A surface that mixes alanines and leucines with charged side chains of both signs poses a chemical problem. Covering the nonpolar groups also strips water from their polar neighbors, and a binder has to make up that cost. The double-stranded RNA-binding (DRBM) domain of Caenorhabditis elegans Ribonuclease 3 presents such a surface, and the binder here is an antibody Fv. Nothing has been tested at the bench, so all structures and all effects on binding are computed predictions.

Target sequence: DAKSHLQQWCLAMRDPSSSEPDMPEYRVLGIEGPTNNRIFKIAVYYKGKRLASAAESNVHKAELRVAELALANLES

Starting design: VH: EVQLVESGAEVKKPGSSVKVSCKASGYYITGGVIHWVRQAPGQGLEWMGGILPLFGTTYYAQKFQGRVTITADESTSTAYMELSSLRSEDTAVYYCARGVILDDEYEFVWGQGTTVTVSS VL: QSALTQPASVSGSLGQSVTISCTGTSSDIFSLGDFSWYQQHPGKAPNLMIYESKRASGVSNRFSGSKSGNTASLTISGLQAEDEADYYCSSSLSTLTLVFGGGTKLTVL

Backbone model:
């Protein structure tokens, strides 16, 4: 899936001389809406730079979407 | 340099369908997101939907759900938008646009627009 | 009926500044949105001017954007005749989905 593909991309770009993590990092940027209809905005970062963000009805779906968008941006 | 070139103007009858093409040059279409936005005469911009060509993922505005189909052909670097069951209210200029975010810089390039006229 | 509300028109004199607002109409969801601004001259396709607070490539520093909560603002300083155009805001919760405001006609007096 897209999360696995993004992880492989990040590993391929890893600098073995660096002690910093070279893995994608997913962060929740915001949560809105009532408890039964929440919207989660998530961004994915690599080496501190935001690759994409997306908002979806649950965290898992948002992470998958944001990984897809990140890969599309990197392919450009 | 990225350019989006759309297909030519169309005159259509109510009840028919139209398929507008959007060819990307200067790169393969798989990068970024392709959006379709229309503008009726004297009206504002209206987002219809979009496609993430790398994965084939589509998302449609609720208003157009069921009538619009967006596709992309990687081999020709071309995206398509097909609108069915046309009515006079669908008379508009139809734009494609490509959005990309890279290193916190956002690029958003528009095609020249395709005029679709629906009349009986 | 747009989910983003803009004034229908704004005017200003040459050399002055104007601000165009764009507010989400119904939900705190728009406070999460990434706002952008497009300029459209008659008969032409729109052009991206501002994404959040960043100017698009080639856009004059007379244009600036800001956001507070669910309201984005476009400020144009040092108005010139060429600034007379329609301006649209948009909001995106992801780069795949967009919502546009109804547009604002800027008249330069």
């Amino acid at each position: 899936d897209a999360k696995s593909h993004l992880q492989q991309w990040c590993l391929a770009m890893r600098d073995p001389s660096s002690s910093e993590p070279d893995m994608p990092e997913y962060r929740v940027l915001g949560i809105e809406g009532p408890t039964n209809n929440r919207i989660f905005k998530i961004a994915v970062y690599y080496k501190g730079k935001r690759l994409a963000s997306a908002a979806e009805s649950n965290v898992h779906k948002a992470e998958l979407r944001v990984a897809e968008l990140a890969l599309a941006n990197l392919e450009s | 340099e990225v350019q989006l070139v759309e297909s030519g103007a169309e005159v259509k009858k109510p009840g028919s369908s139209v398929k507008v093409s959007c060819k990307a040059s200067g790169y393969y279409i798989t990068g970024g997101v392709i959006h379709w936005v229309r503008q009726a005469p004297g009206q504002g911009l209206e987002w219809m939907g979009g496609i993430l060509p790398l994965f084939g993922t589509t998302y449609y505005a609720q208003k157009f759900q069921g009538r619009v189909t967006i596709t992309a052909d990687e081999s020709t670097s071309t995206a398509y938008m097909e609108l069915s069951s046309l009515r006079s209210e669908d008379t508009a200029v139809y734009y494609c646009a490509r959005g990309v975010i890279l290193d916190d810089e956002y690029e958003f390039v528009w095609g020249q627009g395709t005029t679709v006229t629906v009349s009986s | 009926q747009s989910a983003l509300t803009q004034p229908a028109s704004v005017s200003g004199s040459l050399g002055q500044s104007v601000t165009i607002s764009c507010t989400g109409t119904s939900s705190d969801i728009f406070s999460l949105g990434d706002f952008s601004w497009y300029q459209q001259h008659p008969g032409k396709a729109p052009n991206l001017m501002i994404y959040e607070s960043k100017r698009a490539s080639g856009v004059s520093n007379r244009f600036s954007g800001s956001k507070s909560g669910n309201t984005a603002s476009l400020t144009i300083s040092g108005l010139q005749a060429e600034d007379e155009a329609d301006y649209y805001c948009s909001s995106s919760l992801s780069t795949l989905t967009l919502v546009f405001g109804g547009g604002t006609k800027l008249t330069v007096l």

Residues are numbered sequentially along each chain, without an antibody numbering scheme. Binder residues are marked VH or VL.

## Mutant 1: VL T95E

As a result of VL T95E, predicted affinity increases greatly. With threonine at this CDR-L3 position, the starting design cannot be placed reliably on the target. The glutamate version can, and its new residue lies against target A52 and L69 while hydrogen bonding to target N73 and the backbone of target S53.

Glutamate offers two methylene groups for packing and a carboxylate for accepting hydrogen bonds, which probably lets it engage a strand and a helix at once. The mutation is carried forward.

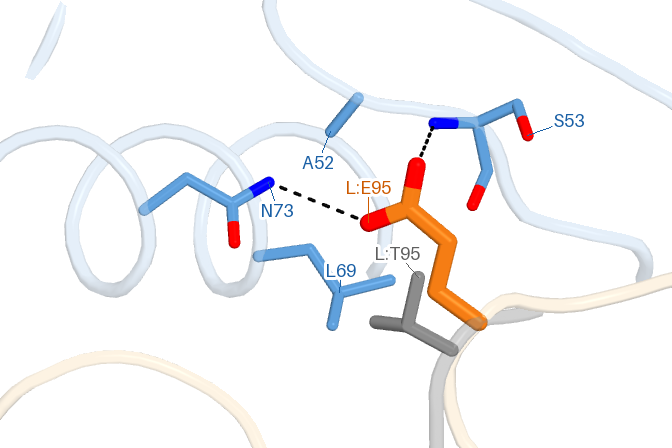
VL T95E is shown beside target A52, S53, L69 and N73, with the old side chain gray, the new one orange and the target residues blue. Dashes in these pictures mark polar contacts in a single prediction; a bond that most other predictions lack is treated as absent in the text.

## Mutant 2: VH G99Y/VL E95L

VH G99Y/VL E95L is predicted to bind far more loosely than the best design so far. VH G99, in CDR-H3, only grazes target N73, whereas VL E95 makes the hydrogen bonds just described. The mutant has no dependable docking geometry.

A leucine side chain cannot hydrogen bond, and tyrosine may not fit where glycine does. Either could be responsible, and neither is kept.

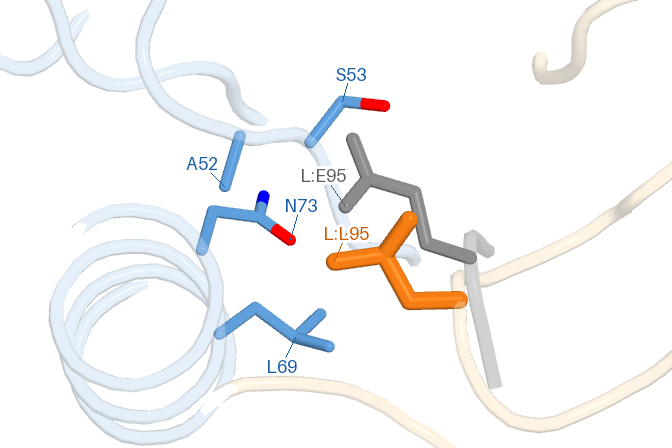
VL E95L is shown near target A52, S53, L69 and N73, with the mutant laid onto the earlier design's pose.

## Mutant 3: VL E95N

VL E95N counts as a predicted loss for binding. Asparagine still touches target L69, but gives up the contact with A52 and the hydrogen bonds to S53 and N73. VH V100 also parts from target N73, and VL L96 from target R65.

Polarity alone seems insufficient here, since asparagine lacks both the reach and the charge of glutamate. VL E95 stays.

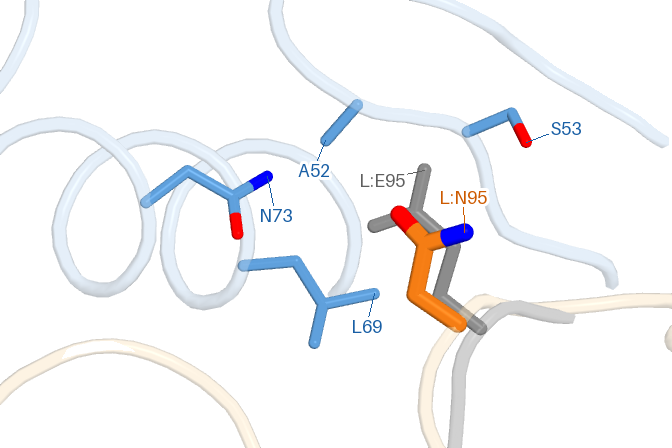
VL E95N is shown with target A52, S53, L69 and N73.

## Mutant 4: VH T57W/VL L32Y

VH T57W/VL L32Y is predicted to weaken binding severely. In CDR-H2, VH T57 rests against target R65 and hydrogen bonds to target E68. In CDR-L1, VL L32 lies across target G30, E32 and K41, and its backbone hydrogen bonds to that lysine.

With both enlarged to aromatics, no convincing complex emerges. Crowding is a plausible cause, although it cannot be assigned to either position. Both mutations are dropped.

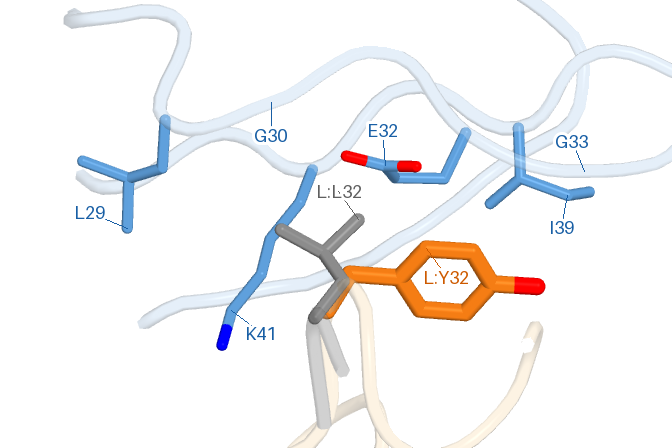
VL L32Y is shown among target L29, G30, E32, G33, I39 and K41.

## Mutant 5: VH G32M

The affinity of the VH G32M mutant is estimated to be far lower than that of the best design so far. This CDR-H1 glycine forms a backbone-to-backbone hydrogen bond with target A72, and the methionine version cannot be docked with confidence.

Such a bond requires two main chains to approach closely. An added side chain probably obstructs that approach or disfavors the loop shape that permits it. Glycine is retained.

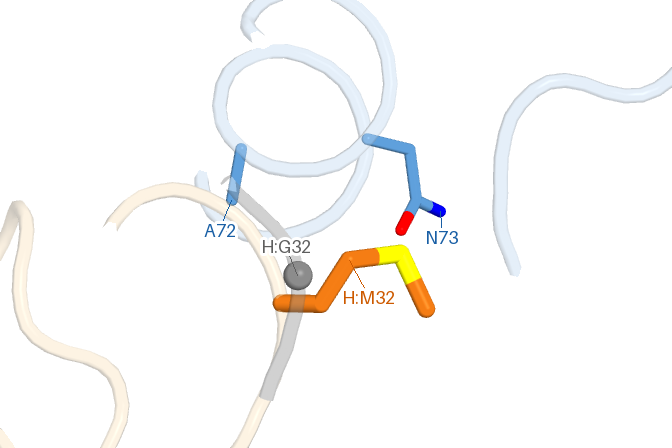
VH G32M is shown near target A72 and N73, with the mutant superimposed on the earlier design's pose.

## Mutant 6: VL D28E

When VL D28E is evaluated, the computed effect on binding is neutral. The CDR-L1 aspartate sits near target E32, which is also negative. Glutamate adds packing against that residue, and VH L102 picks up a contact with target L74.

The like charges remain close, however, and the extra packing seems to count for little. The mutation is not adopted.

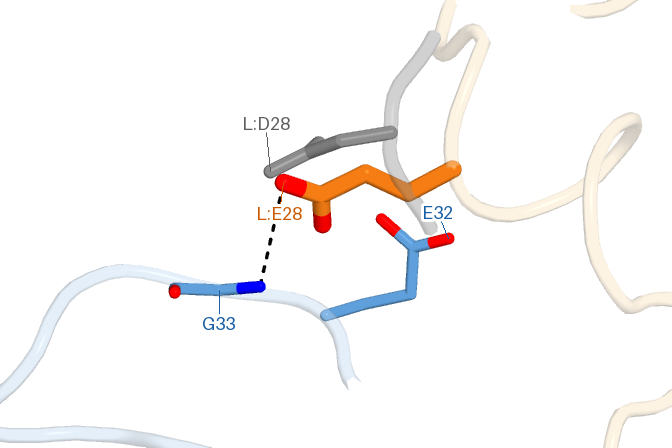
VL D28E is shown next to target E32 and G33.

## Mutant 7: VL G33I

With VL G33I, predicted affinity decreases. The glycine, in CDR-L1, brushes target K41, while isoleucine finds no lasting partner on the target. Elsewhere, VL I29 gains a contact with target E32 and VH L102 loses one with target N73.

These contacts do not clearly explain the loss, though a branched residue may distort a loop that glycine leaves relaxed. VL G33 stays.

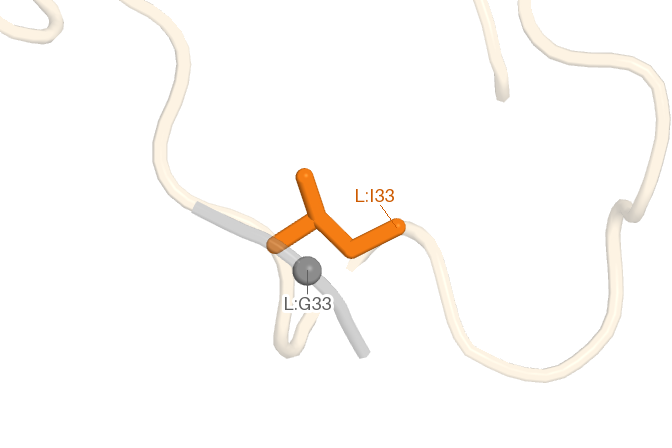
VL G33I is shown with no target residue close enough to be drawn.

## Mutant 8: VH G31K

VH G31K is expected to bind far more tightly than the best design so far. Glycine at this CDR-H1 position only skims target A72, E75 and S76. Lysine packs along target E75 and hydrogen bonds to the backbone of target N73 and E75. Its neighbor VH T30 gains packing and a hydrogen bond with target E75, although VH V100 loses contact with target S76 and VL L96 with target R65.

The target helix ends here, and the last turn of a helix exposes carbonyl oxygens. A long side chain tipped with a positive hydrogen-bond donor is probably well matched to them. VH G31K joins VL T95E in the best design so far.

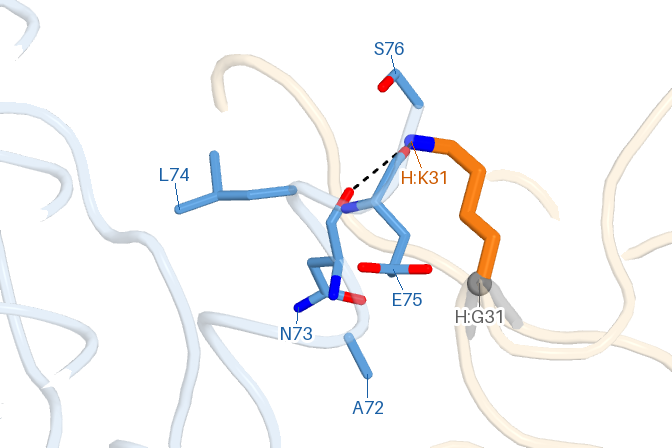
VH G31K is shown with target A72, N73, L74, E75 and S76.

## Mutant 9: VH G32Y/VH Y59W

VH G32Y/VH Y59W amounts to a heavy predicted loss for binding. Before the change, VH G32 bonds to the backbone of target A72, and VH Y59, in CDR-H2, hydrogen bonds to target E56 and R65. Afterward, the binder has no well-defined placement.

Tryptophan lacks the tyrosine hydroxyl, but the earlier methionine result suggests that bulk at VH position 32 could account for the loss by itself. Neither mutation is kept.

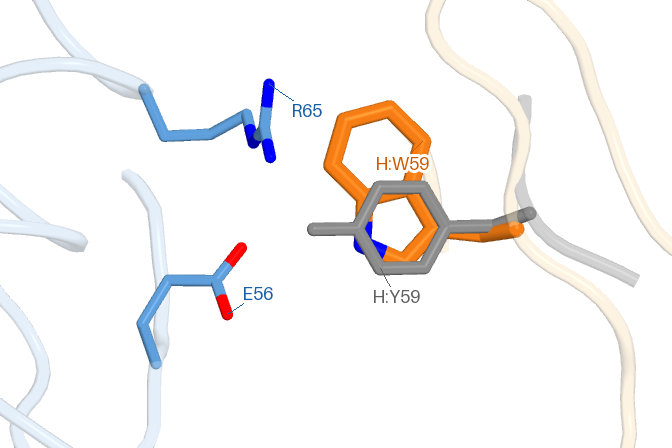
VH Y59W is shown beside target E56 and R65.

## Mutant 10: VH K31Y

VH K31Y is expected to weaken binding greatly. Tyrosine lies against target E75 and S76 but does not reproduce the hydrogen bonds from lysine to the target backbone. Target E75 also loses its contacts with VH T30 and VH L54.

Since both glycine and tyrosine fare much worse than lysine, filling the space is apparently not enough, and the flexible, charged donor seems to matter. VH K31 stays.

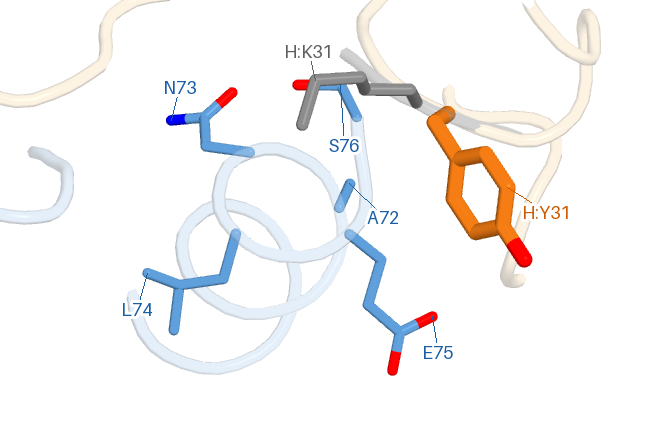
VH K31Y is shown with target A72, N73, L74, E75 and S76.

## Mutant 11: VL S31Y

The affinity of the VL S31Y mutant is estimated to be close to that of the best design so far. Serine and tyrosine alike make only glancing contact with target E32. This CDR-L1 position appears to have room for a ring but little for it to grip, and serine is retained.

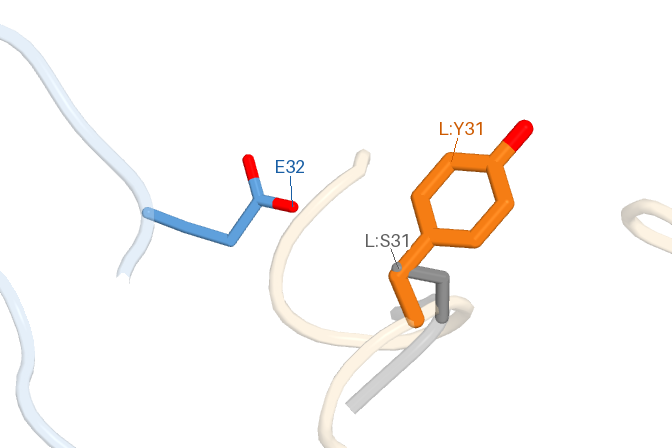
VL S31Y is shown near target E32.

## Mutant 12: VL D34W/VL Y51E

When VL D34W/VL Y51E is evaluated, the computed effect on binding is unfavorable. VL D34, in CDR-L1, forms salt bridges with target K41 and R50, which tryptophan exchanges for packing against target K41 and S53. The framework residue VL Y51 hardly reaches target R50, whereas glutamate forms a salt bridge with it. The same arginine gains packing from VH I101 and VH D104, and a salt bridge with the latter.

The new contacts may fail to repay the loss of the aspartate, though the pair does not isolate that effect. Both mutations are discarded.

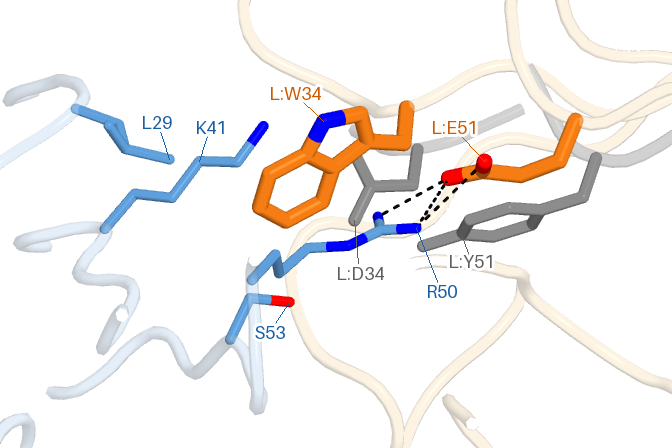
VL D34W/VL Y51E is shown with target L29, K41, R50 and S53.

## Mutant 13: VH Y59H/VL D28L

After VH Y59H/VL D28L, predicted affinity holds. Histidine loses the hydrogen bonds that tyrosine makes to target E56 and R65, and keeps no stable contact. Leucine removes the negative charge beside target E32 and packs against target E32 and I39, while VL S31 gains a hydrogen bond to that glutamate.

A loss in VH may cancel a gain in VL, or both changes may matter little. The pair is not adopted.

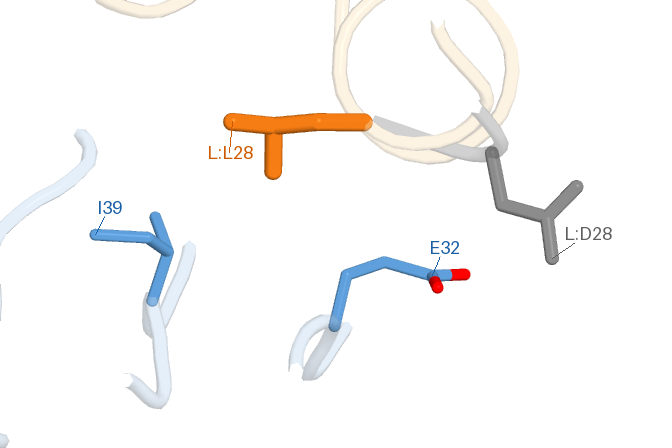
VL D28L is shown near target E32 and I39, with the old binder laid onto the new pose.

## Mutant 14: VL D34G

VL D34G is predicted to bind more loosely than the best design so far. The salt bridges from this position to target K41 and R50 disappear, and glycine makes no persistent contact in their place. VL E52 pairs with target R50 instead, apparently without making up the difference.

This single mutation supports the inference that a carboxylate at VL position 34 suits these basic residues. Aspartate stays.

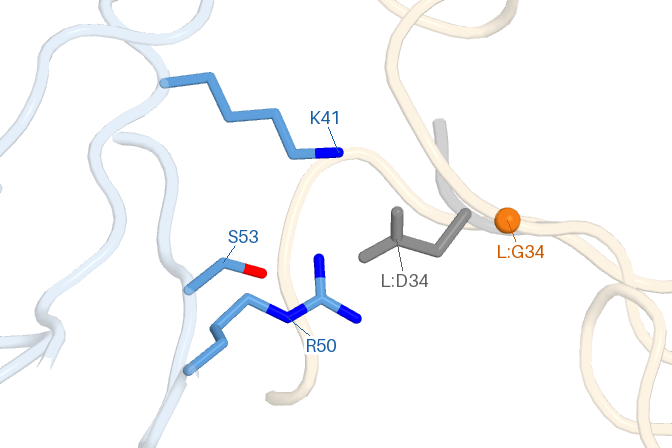
VL D34G is shown with target K41, R50 and S53.

## Mutant 15: VH D103Y

VH D103Y counts as neutral for predicted binding. The CDR-H3 aspartate rests against target K49, and tyrosine extends that contact to target L51. Meanwhile, VH V100 loses its contact with target N73.

The changes may balance, and the negative charge seems dispensable despite the nearby lysine. The mutation is not carried forward.

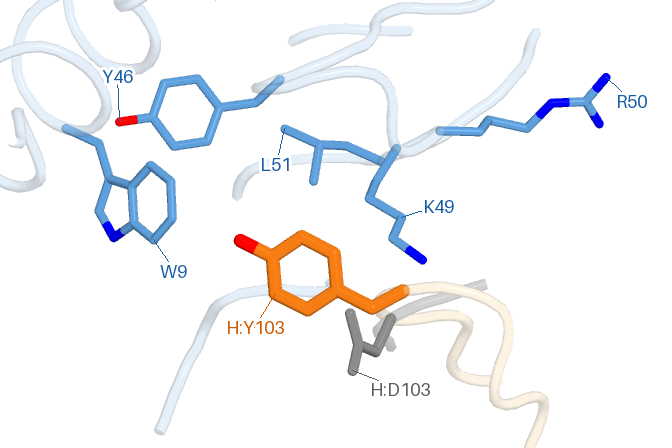
VH D103Y is shown among target W9, Y46, K49, R50 and L51.

## Mutant 16: VH L52I/VH I101L

VH L52I/VH I101L is predicted to strengthen binding. In CDR-H2, VH L52 touches target E68, L69 and A72, while isoleucine touches only L69. In CDR-H3, VH position 101 keeps its backbone hydrogen bond to target N73 with either side chain. VH Y59 loses its hydrogen bond to target R65, and VH V100 its packing against target N73.

The contacts do not explain the gain. Moving a side-chain branch may improve the fit or shape of a loop, but neither mutation can be credited alone. Both are carried forward.

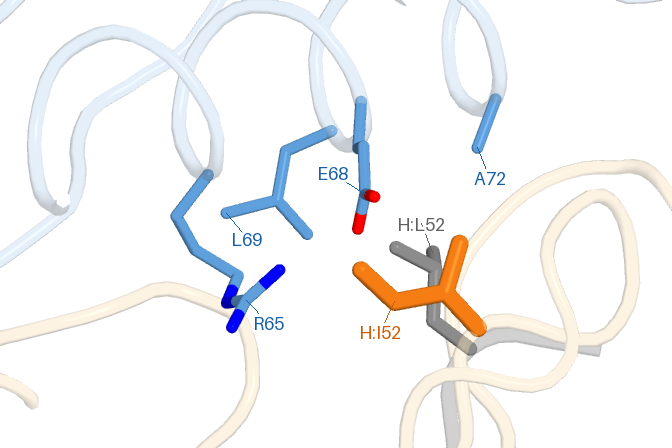
VH L52I is shown beside target R65, E68, L69 and A72.

## What the target asks of a binder

The best design overall is mutant 16, which carries VH G31K/VH L52I/VH I101L/VL T95E. It has a confidently modelled interface and is predicted to bind far better than the starting design.

Final design: VH: EVQLVESGAEVKKPGSSVKVSCKASGYYITKGVIHWVRQAPGQGLEWMGGIIPLFGTTYYAQKFQGRVTITADESTSTAYMELSSLRSEDTAVYYCARGVLLDDEYEFVWGQGTTVTVSS VL: QSALTQPASVSGSLGQSVTISCTGTSSDIFSLGDFSWYQQHPGKAPNLMIYESKRASGVSNRFSGSKSGNTASLTISGLQAEDEADYYCSSSLSELTLVFGGGTKLTVL

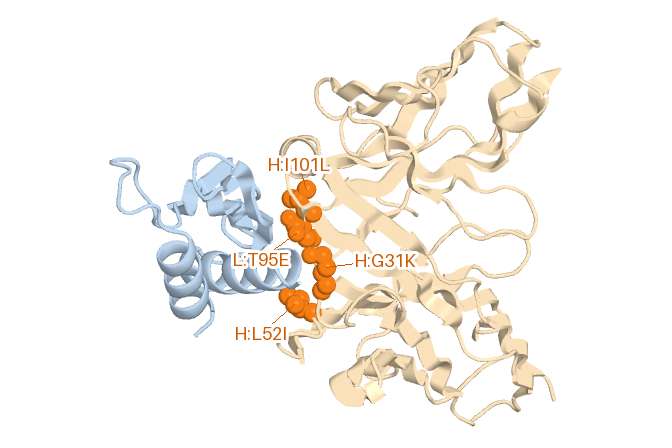
The whole final complex is shown with the target pale blue, the binder pale orange and the side chains that differ from the start as orange spheres.

The predictions favor long, charged side chains that reach the target backbone. Glutamate at VL 95 spans target S53 and N73, and lysine at VH 31 meets the end of the helix at target N73 and E75, supported by VH T30. They also favor aspartate at VL 34, which pairs with target K41 in the final complex, and glycine at VH 32, whose backbone bonds to target A72.

Packing surrounds these polar contacts. VH I52, L54 and F55 cover the target helix around L69, L71 and A72, with VH T57 alongside at target R65 and E68, while VL L32 lies over the strands. Isoleucine at VH 52 is favored together with leucine at VH 101, but none of these residues is tested singly.

The predictions argue against putting bulk in place of VH G32 or VL G33, trading VL E95 for a shorter neutral residue, replacing VH K31 with an aromatic ring, or removing the charge of VL D34. Larger side chains at VL 28, VL 31 and VH 103 are tolerated without clear benefit. On this surface, the predictions reward well-placed hydrogen bonds and charges more than added bulk.